Side-chain replacements in a minibinder against a HEAT repeat protein

The target was a HEAT repeat domain-containing protein from Candidatus Marinimicrobia, possibly a single domain of it: MKRRTVTKAILTLLAVGMITGAVYPYAAEKHETIWLIKTLRSENLGMRVSTAQILAQNGEQKALKPLIRMLKKDVNDFARFSAAVALAQLGNINALDALKFSGRYDRNENVRSMAEDAIFEIKRSEVILALN

The starting design was a minibinder of 74 residues: MRISFEEFERRLERIAELAESGRPDEAARALRELAEDSGIPVVEVAALLLILVAFPDKLEGSLASFKRKYFPDE

Structure prediction before any mutation:
């Protein structure tokens, strides 16, 4: 099924998590939000990206401002792209201003385009909720 | 004009390979094409791509949930 080799950077990140491994699966459950939000500032790109996705999938609204910061300030365009995806998944309308700014001004075309898609998804989800 | 889940999965893996090999513009175009061809919102396809790239350990569970939601007859 899956043939692609995980990159050494991602493998290193997973190995570090497994070195603190009784902590990795278990402690993430105890202090998950605080440590995850701090990890958005990790020097490691893979940790920043994976953490953004975990926070978004958990629906963690406390990540809103940290994810907006990542969208606006992360030096890496893939990280900013990932922040836009995470904000769309979070579905919080308070992300719209930051997404509009990035959709207009981000230096990377893919980040601008994903920010526009994120705006669309947040607004679409808002309409669906209002109809229910 | 739905694509099969097998085709969706194969194309998603190719997109991940493009992104990881320093070809992000090709990956982004392929991502949009996959979303268009599957009828799935591009944000949802991108989220699954990020799981595939960032933490493949969780791919199986995420992929199974994704399949149930968007390919329910398969």

The site lay across several target helices. It combined the hydrophobic side chains of Ile54, Phe78, Val85 and Ala88 with polar ones, including Ser50, Gln53, Gln89, Asn110, Asp117 and Glu121. The binder laid its third helix and the following loop on this surface, while its second helix reached Asn110 and Asp117 and its first touched the target's Arg4. All structures were predicted, and each effect on binding was judged from a model's assessment of the interface, without measurement.

Trial 1 put arginine in place of Ala47 in the starting design, and the predicted loss was large. Ala47, in the third helix, had rested against the target's Gln89. With arginine, the binder had no reliable placement on the target. A long, charged side chain probably could not fit where a methyl group had sat.

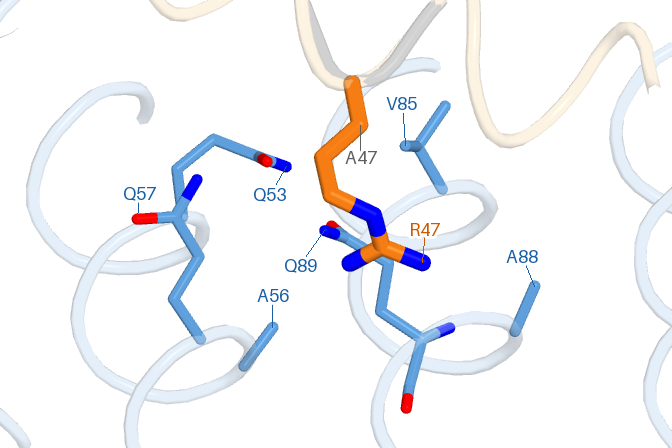
Arginine in place of Ala47, overlaid on the earlier pose near Gln53, Val85 and Gln89, with the old side chain gray, the new one orange and target residues blue. Throughout, dashed lines are the polar contacts of just the one model drawn; a bond that most other predictions lack is treated as absent in the text.

Trial 2 combined isoleucine in place of Ala46 with glutamine in place of Leu50, and the modelled interaction became much weaker. Ala46 had lain against the target's Val85, and Leu50 against its Gln53, Phe78, Ser82 and Val85. No dependable pose remained. Either extra bulk at 46 or a polar amide at 50 could have spoiled this largely hydrophobic packing.

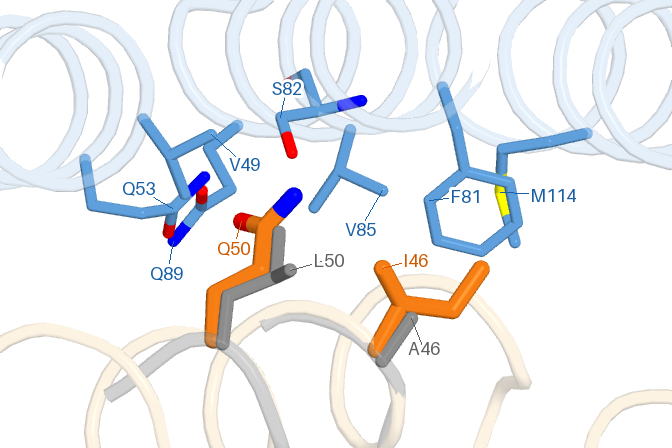
Isoleucine in place of Ala46 and glutamine in place of Leu50, overlaid on the earlier pose near the target's Phe81, Ser82 and Val85.

In trial 3, tyrosine in place of Leu59 gave a predicted gain. Neither side chain, in the fourth helix, made steady contact with the target, so the contacts did not explain the result. The pose shifted, which suggested an indirect effect. This variant became the running best.

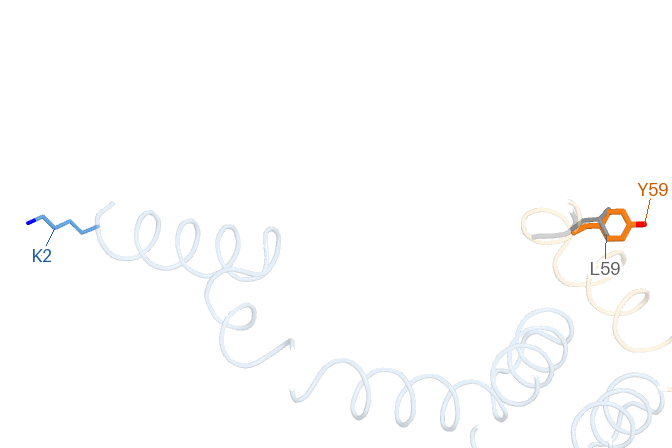
Tyrosine in place of Leu59, with the target's Lys2.

Trial 4 introduced aspartate in place of Pro41 and glutamine in place of Ile51, for a large predicted loss. Pro41, in the loop before the third helix, had grazed the target's Glu121 and Arg124, and Ile51 had grazed its Gln57. The variant could not be placed with confidence. Repulsion from Glu121, a looser loop or lost hydrophobic surface at 51 might each have contributed.

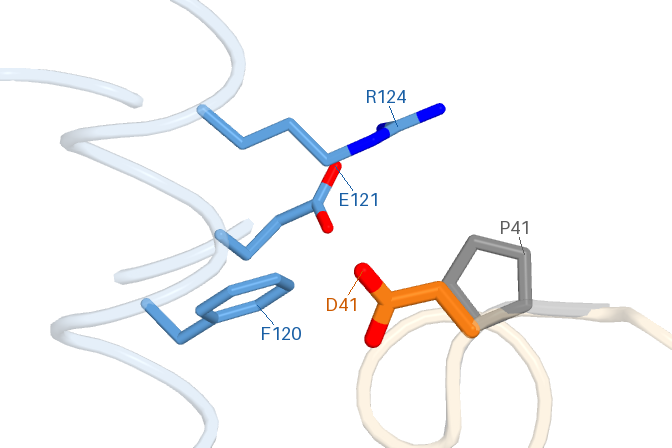
Aspartate in place of Pro41, overlaid on the earlier pose near the target's Phe120, Glu121 and Arg124.

With arginine in place of Asp25 and alanine in place of Val43, trial 5 sharply weakened the modelled interaction. Asp25, in the second helix, had hydrogen-bonded to the target's Asn110, while Val43, in the third, had nestled against its Ala88, Asp117 and Glu121. No convincing pose survived. The pair reversed a charge and trimmed a packing side chain, and their effects could not be separated.

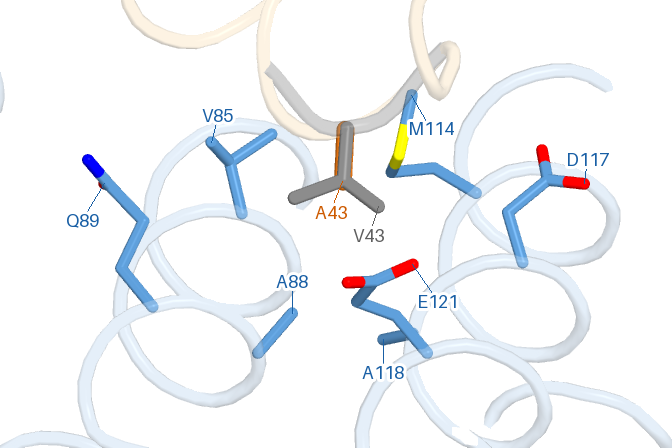
Alanine in place of Val43, overlaid on the earlier pose near the target's Ala88, Asp117 and Glu121.

Trial 6 used aspartate in place of Glu20 and glutamine in place of Lys58, and the modelled interaction grew stronger. Glu20, in the first helix, had by now lost its initial salt bridge to the target's Arg4, and aspartate made no steady contact either. Lys58, in the fourth helix, had also lacked one, and glutamine only brushed the target's Leu11. These contacts offered little explanation, and neither replacement could be credited alone. Both joined Tyr59 in the running best.

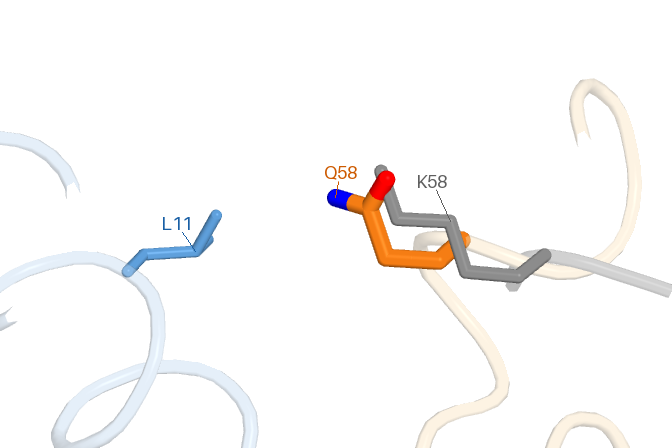
Glutamine in place of Lys58, with the target's Leu11.

Valine in place of Ala54, in trial 7, brought a large predicted loss. Alanine, at the end of the third helix, had fitted against the target's Val49 and Ser50, which valine hardly reached. The binder's Ala46 also lost the target's Phe81, and its Val53 lost the target's Phe78. The larger side chain apparently propped the helix away from the surface.

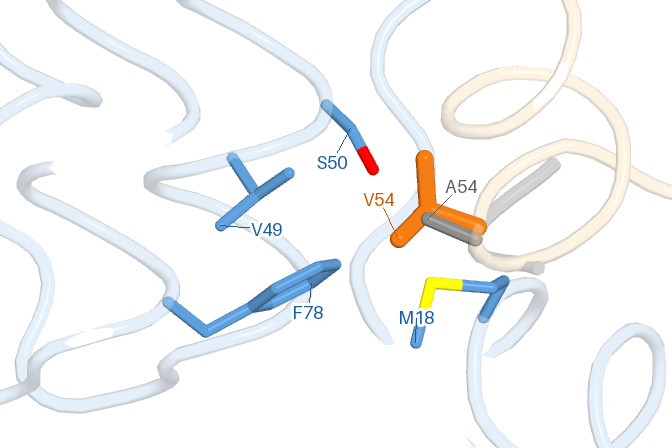
Valine in place of Ala54, with the old binder overlaid on the new pose near the target's Val49, Ser50 and Phe78.

Trial 8 placed glycine in place of Ala47, and predicted binding fell steeply. Alanine had only lightly touched the target's Gln53, Val85 and Gln89, yet without it the pose became uncertain. Glycine removes the methyl group and tends to destabilize helices. Taken with the arginine result, this suggested a need for a small residue that supports the helix.

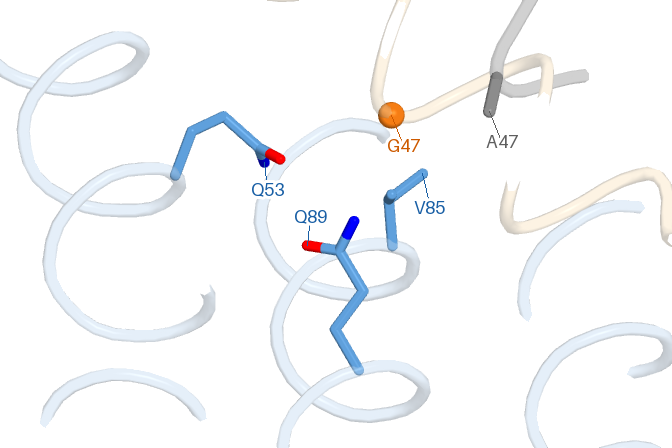
Glycine in place of Ala47, with the target's Gln53, Val85 and Gln89.

In trial 9, leucine in place of Arg32 made the modelled interaction far weaker. Arginine had reached from the second helix to form a salt bridge with the target's Asp117. Leucine cannot pair with a carboxylate, and the variant had no reliable pose, so the bridge probably helped to anchor the binder.

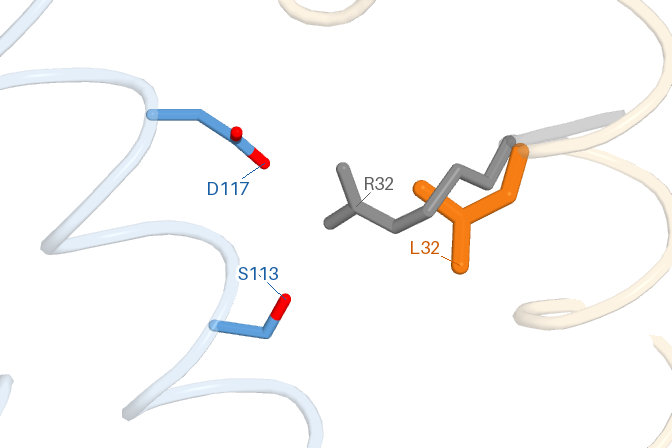
Leucine in place of Arg32, overlaid on the earlier pose near the target's Ser113 and Asp117.

Arginine in place of Leu50, in trial 10, produced a large predicted loss. Leucine had sat among the target's Gln53, Phe78, Phe81, Ser82 and Val85, and no trustworthy placement emerged without it. This pocket offered no acidic partner, so burying a longer, positively charged side chain was likely to be costly.

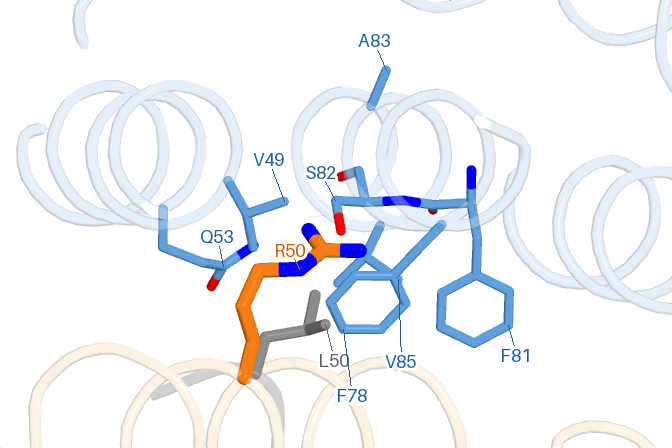
Arginine in place of Leu50, overlaid on the earlier pose near the target's Phe78, Phe81, Ser82 and Val85.

Trial 11 set arginine in place of Ile51, and the modelled interaction weakened. Arginine lay against the target's Gln57, which isoleucine had only skimmed. However, the pose shifted, and the binder's Ala46, Val53 and Ala54 lost the target's Val85, Phe78 and Val49, respectively. One closer contact seemed not to repay looser packing along the helix.

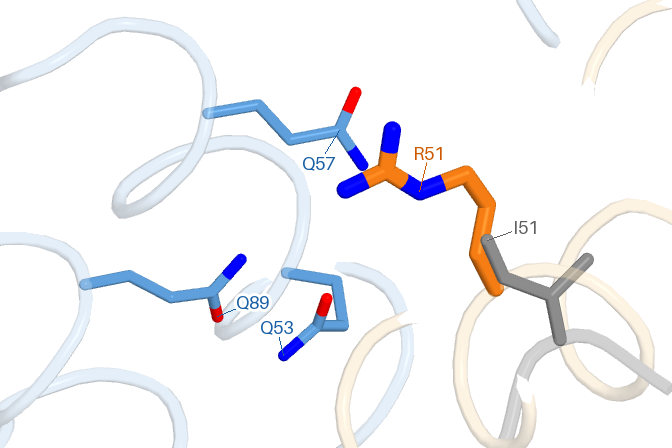
Arginine in place of Ile51, with the old binder overlaid on the new pose near the target's Gln53, Gln57 and Gln89.

In trial 12, methionine in place of Leu50 led to a large predicted loss. Methionine kept the target's Gln53, Phe78 and Phe81 but gave up Ser82 and Val85. The pose moved, the binder's Ala46, Val53 and Ala54 each lost a contact, and its Glu44 came close to the like charge of the target's Glu121. Hydrophobicity alone was apparently insufficient, and the pocket seemed to suit leucine's branched shape.

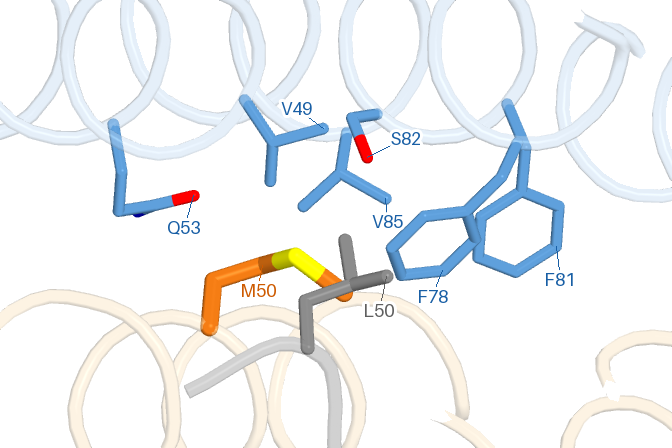
Methionine in place of Leu50, with the target's Gln53, Phe78, Phe81, Ser82 and Val85.

Alanine in place of Pro24, in trial 13, left predicted binding essentially unchanged. Both residues, at the start of the second helix, just grazed the target's Asn110, although the binder's Ala46 lost its contact with the target's Phe81. The position appeared peripheral, and the running best kept proline.

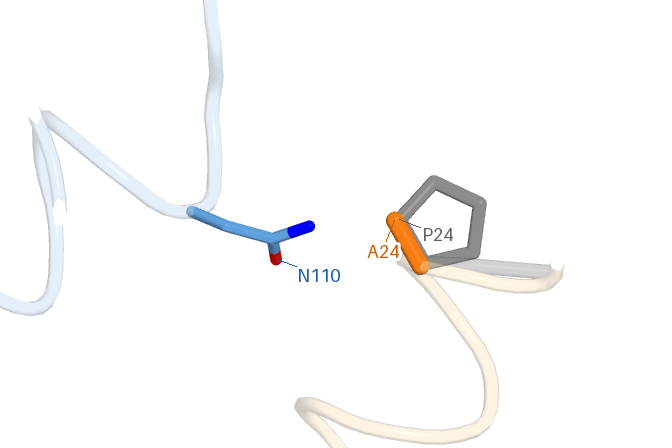
Alanine in place of Pro24, with the target's Asn110.

Trial 14 put leucine in place of Phe55, and the predicted gain was large. Phenylalanine, in the loop after the third helix, had rested on the target's Ser50 and Ile54. Leucine kept both and added Gln53. The binder's Ile51 also settled against that glutamine, while Leu50 released it and Ala46 lost the target's Phe81. A smaller, more flexible hydrophobic side chain may have fitted this edge better than a rigid ring. Leu55 entered the running best.

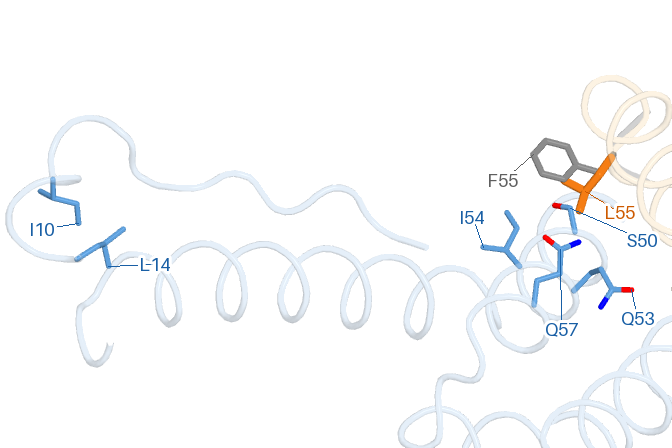
Leucine in place of Phe55, with the target's Ser50, Gln53 and Ile54.

With asparagine in place of Gln58, trial 15 made no appreciable difference to the modelled interaction. Glutamine had by now formed a hydrogen bond to the target's Gln57. The shorter amide made no steady contact and the pose shifted, so that bond seemed dispensable. The running best retained glutamine.

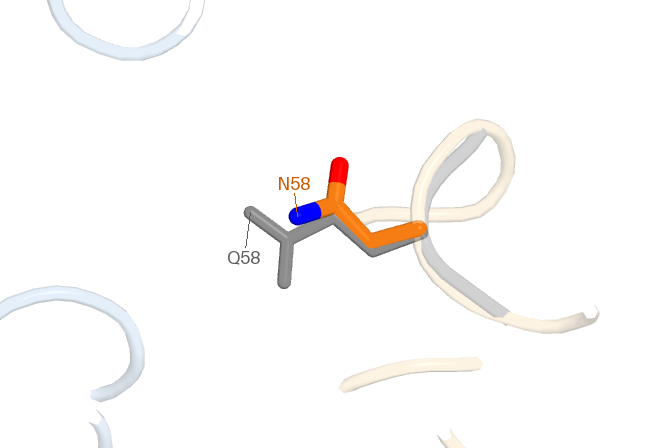
Asparagine in place of Gln58, with the old binder overlaid on the new pose and no target residue close enough to draw.

In trial 16, glutamine in place of Val43 greatly weakened the modelled interaction. Valine had filled the space beside the target's Ala88, Asp117 and Glu121, and the variant found no secure pose. Despite the acidic neighbours, this space seemed to call for a compact nonpolar side chain of about valine's size.

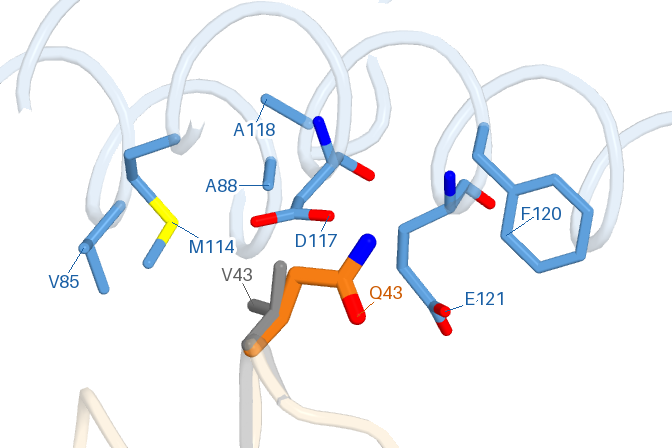
Glutamine in place of Val43, overlaid on the earlier pose near the target's Ala88, Asp117 and Glu121.

Trial 17, with valine in place of Ala46, gave a large predicted loss. Alanine had lain directly against the target's Val85, and with valine the placement became unreliable. There was probably no room for a branched side chain, a reading consistent with the isoleucine in trial 2.

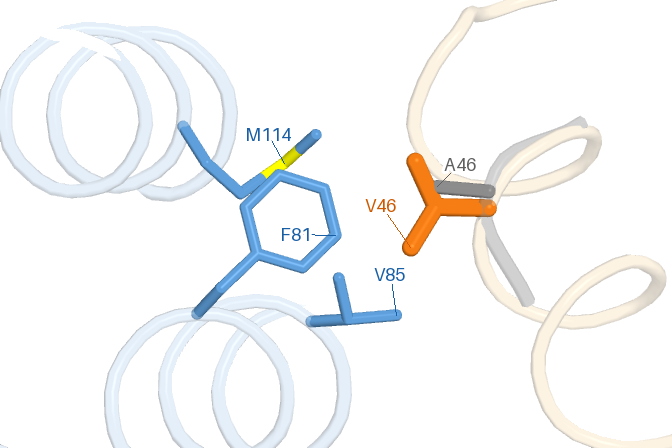
Valine in place of Ala46, overlaid on the earlier pose near the target's Phe81, Val85 and Met114.

Trial 18 paired leucine in place of Asp25 with isoleucine in place of Val53, and the modelled interaction was much weaker. Asp25 had hydrogen-bonded to the target's Asn110, and Val53 had leaned on its Phe78. No dependable pose was found. Leucine's side chain cannot make that bond and isoleucine may have crowded the ring, but neither was tested alone.

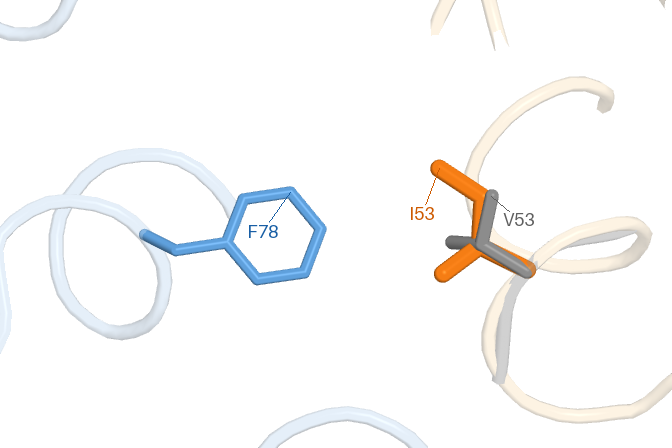
Isoleucine in place of Val53, overlaid on the earlier pose near the target's Phe78.

The best design overall came from trial 14 and carried Asp20, Leu55, Gln58 and Tyr59. Its interface was confidently predicted, and its modelled interaction was far stronger than that of the starting design.

Its sequence was: MRISFEEFERRLERIAELADSGRPDEAARALRELAEDSGIPVVEVAALLLILVALPDQYEGSLASFKRKYFPDE

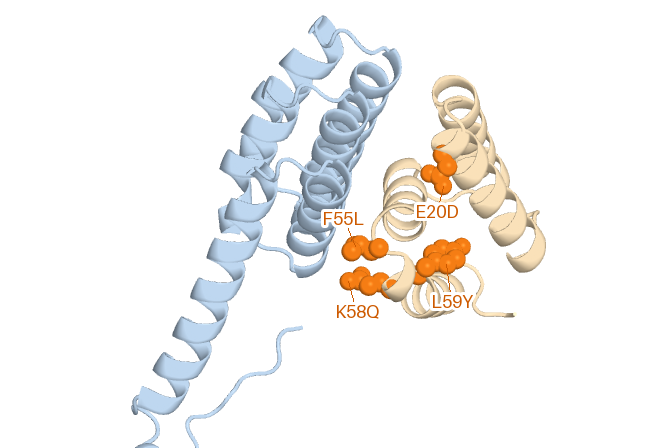
The whole final complex, with the target pale blue, the binder pale orange and side chains that differ from the start as orange spheres.

For this target, the predictions favored a closely fitted, nonpolar face on the binder's third helix. Leucine at 50 suited the pocket formed by the target's Phe78, Ser82 and Val85, and valine at 43 suited the space by its Ala88. Alanine was preferred at 46, 47 and 54, where there seemed to be little room. Isoleucine at 51 and leucine at 55 covered the target's Gln53, with Leu55 also reaching its Ser50 and Ile54. A positive side chain at 32 was favored opposite the target's Asp117. The binder's Asp25 and Val53 met the target's Asn110 and Phe78, though their individual importance remained unresolved, and positions 24 and 58 tolerated the modest changes tried. The predictions argued against extra bulk at the three alanines, glycine at 47, long or polar side chains at 43, 50 and 51, and removal of the salt bridge from Arg32.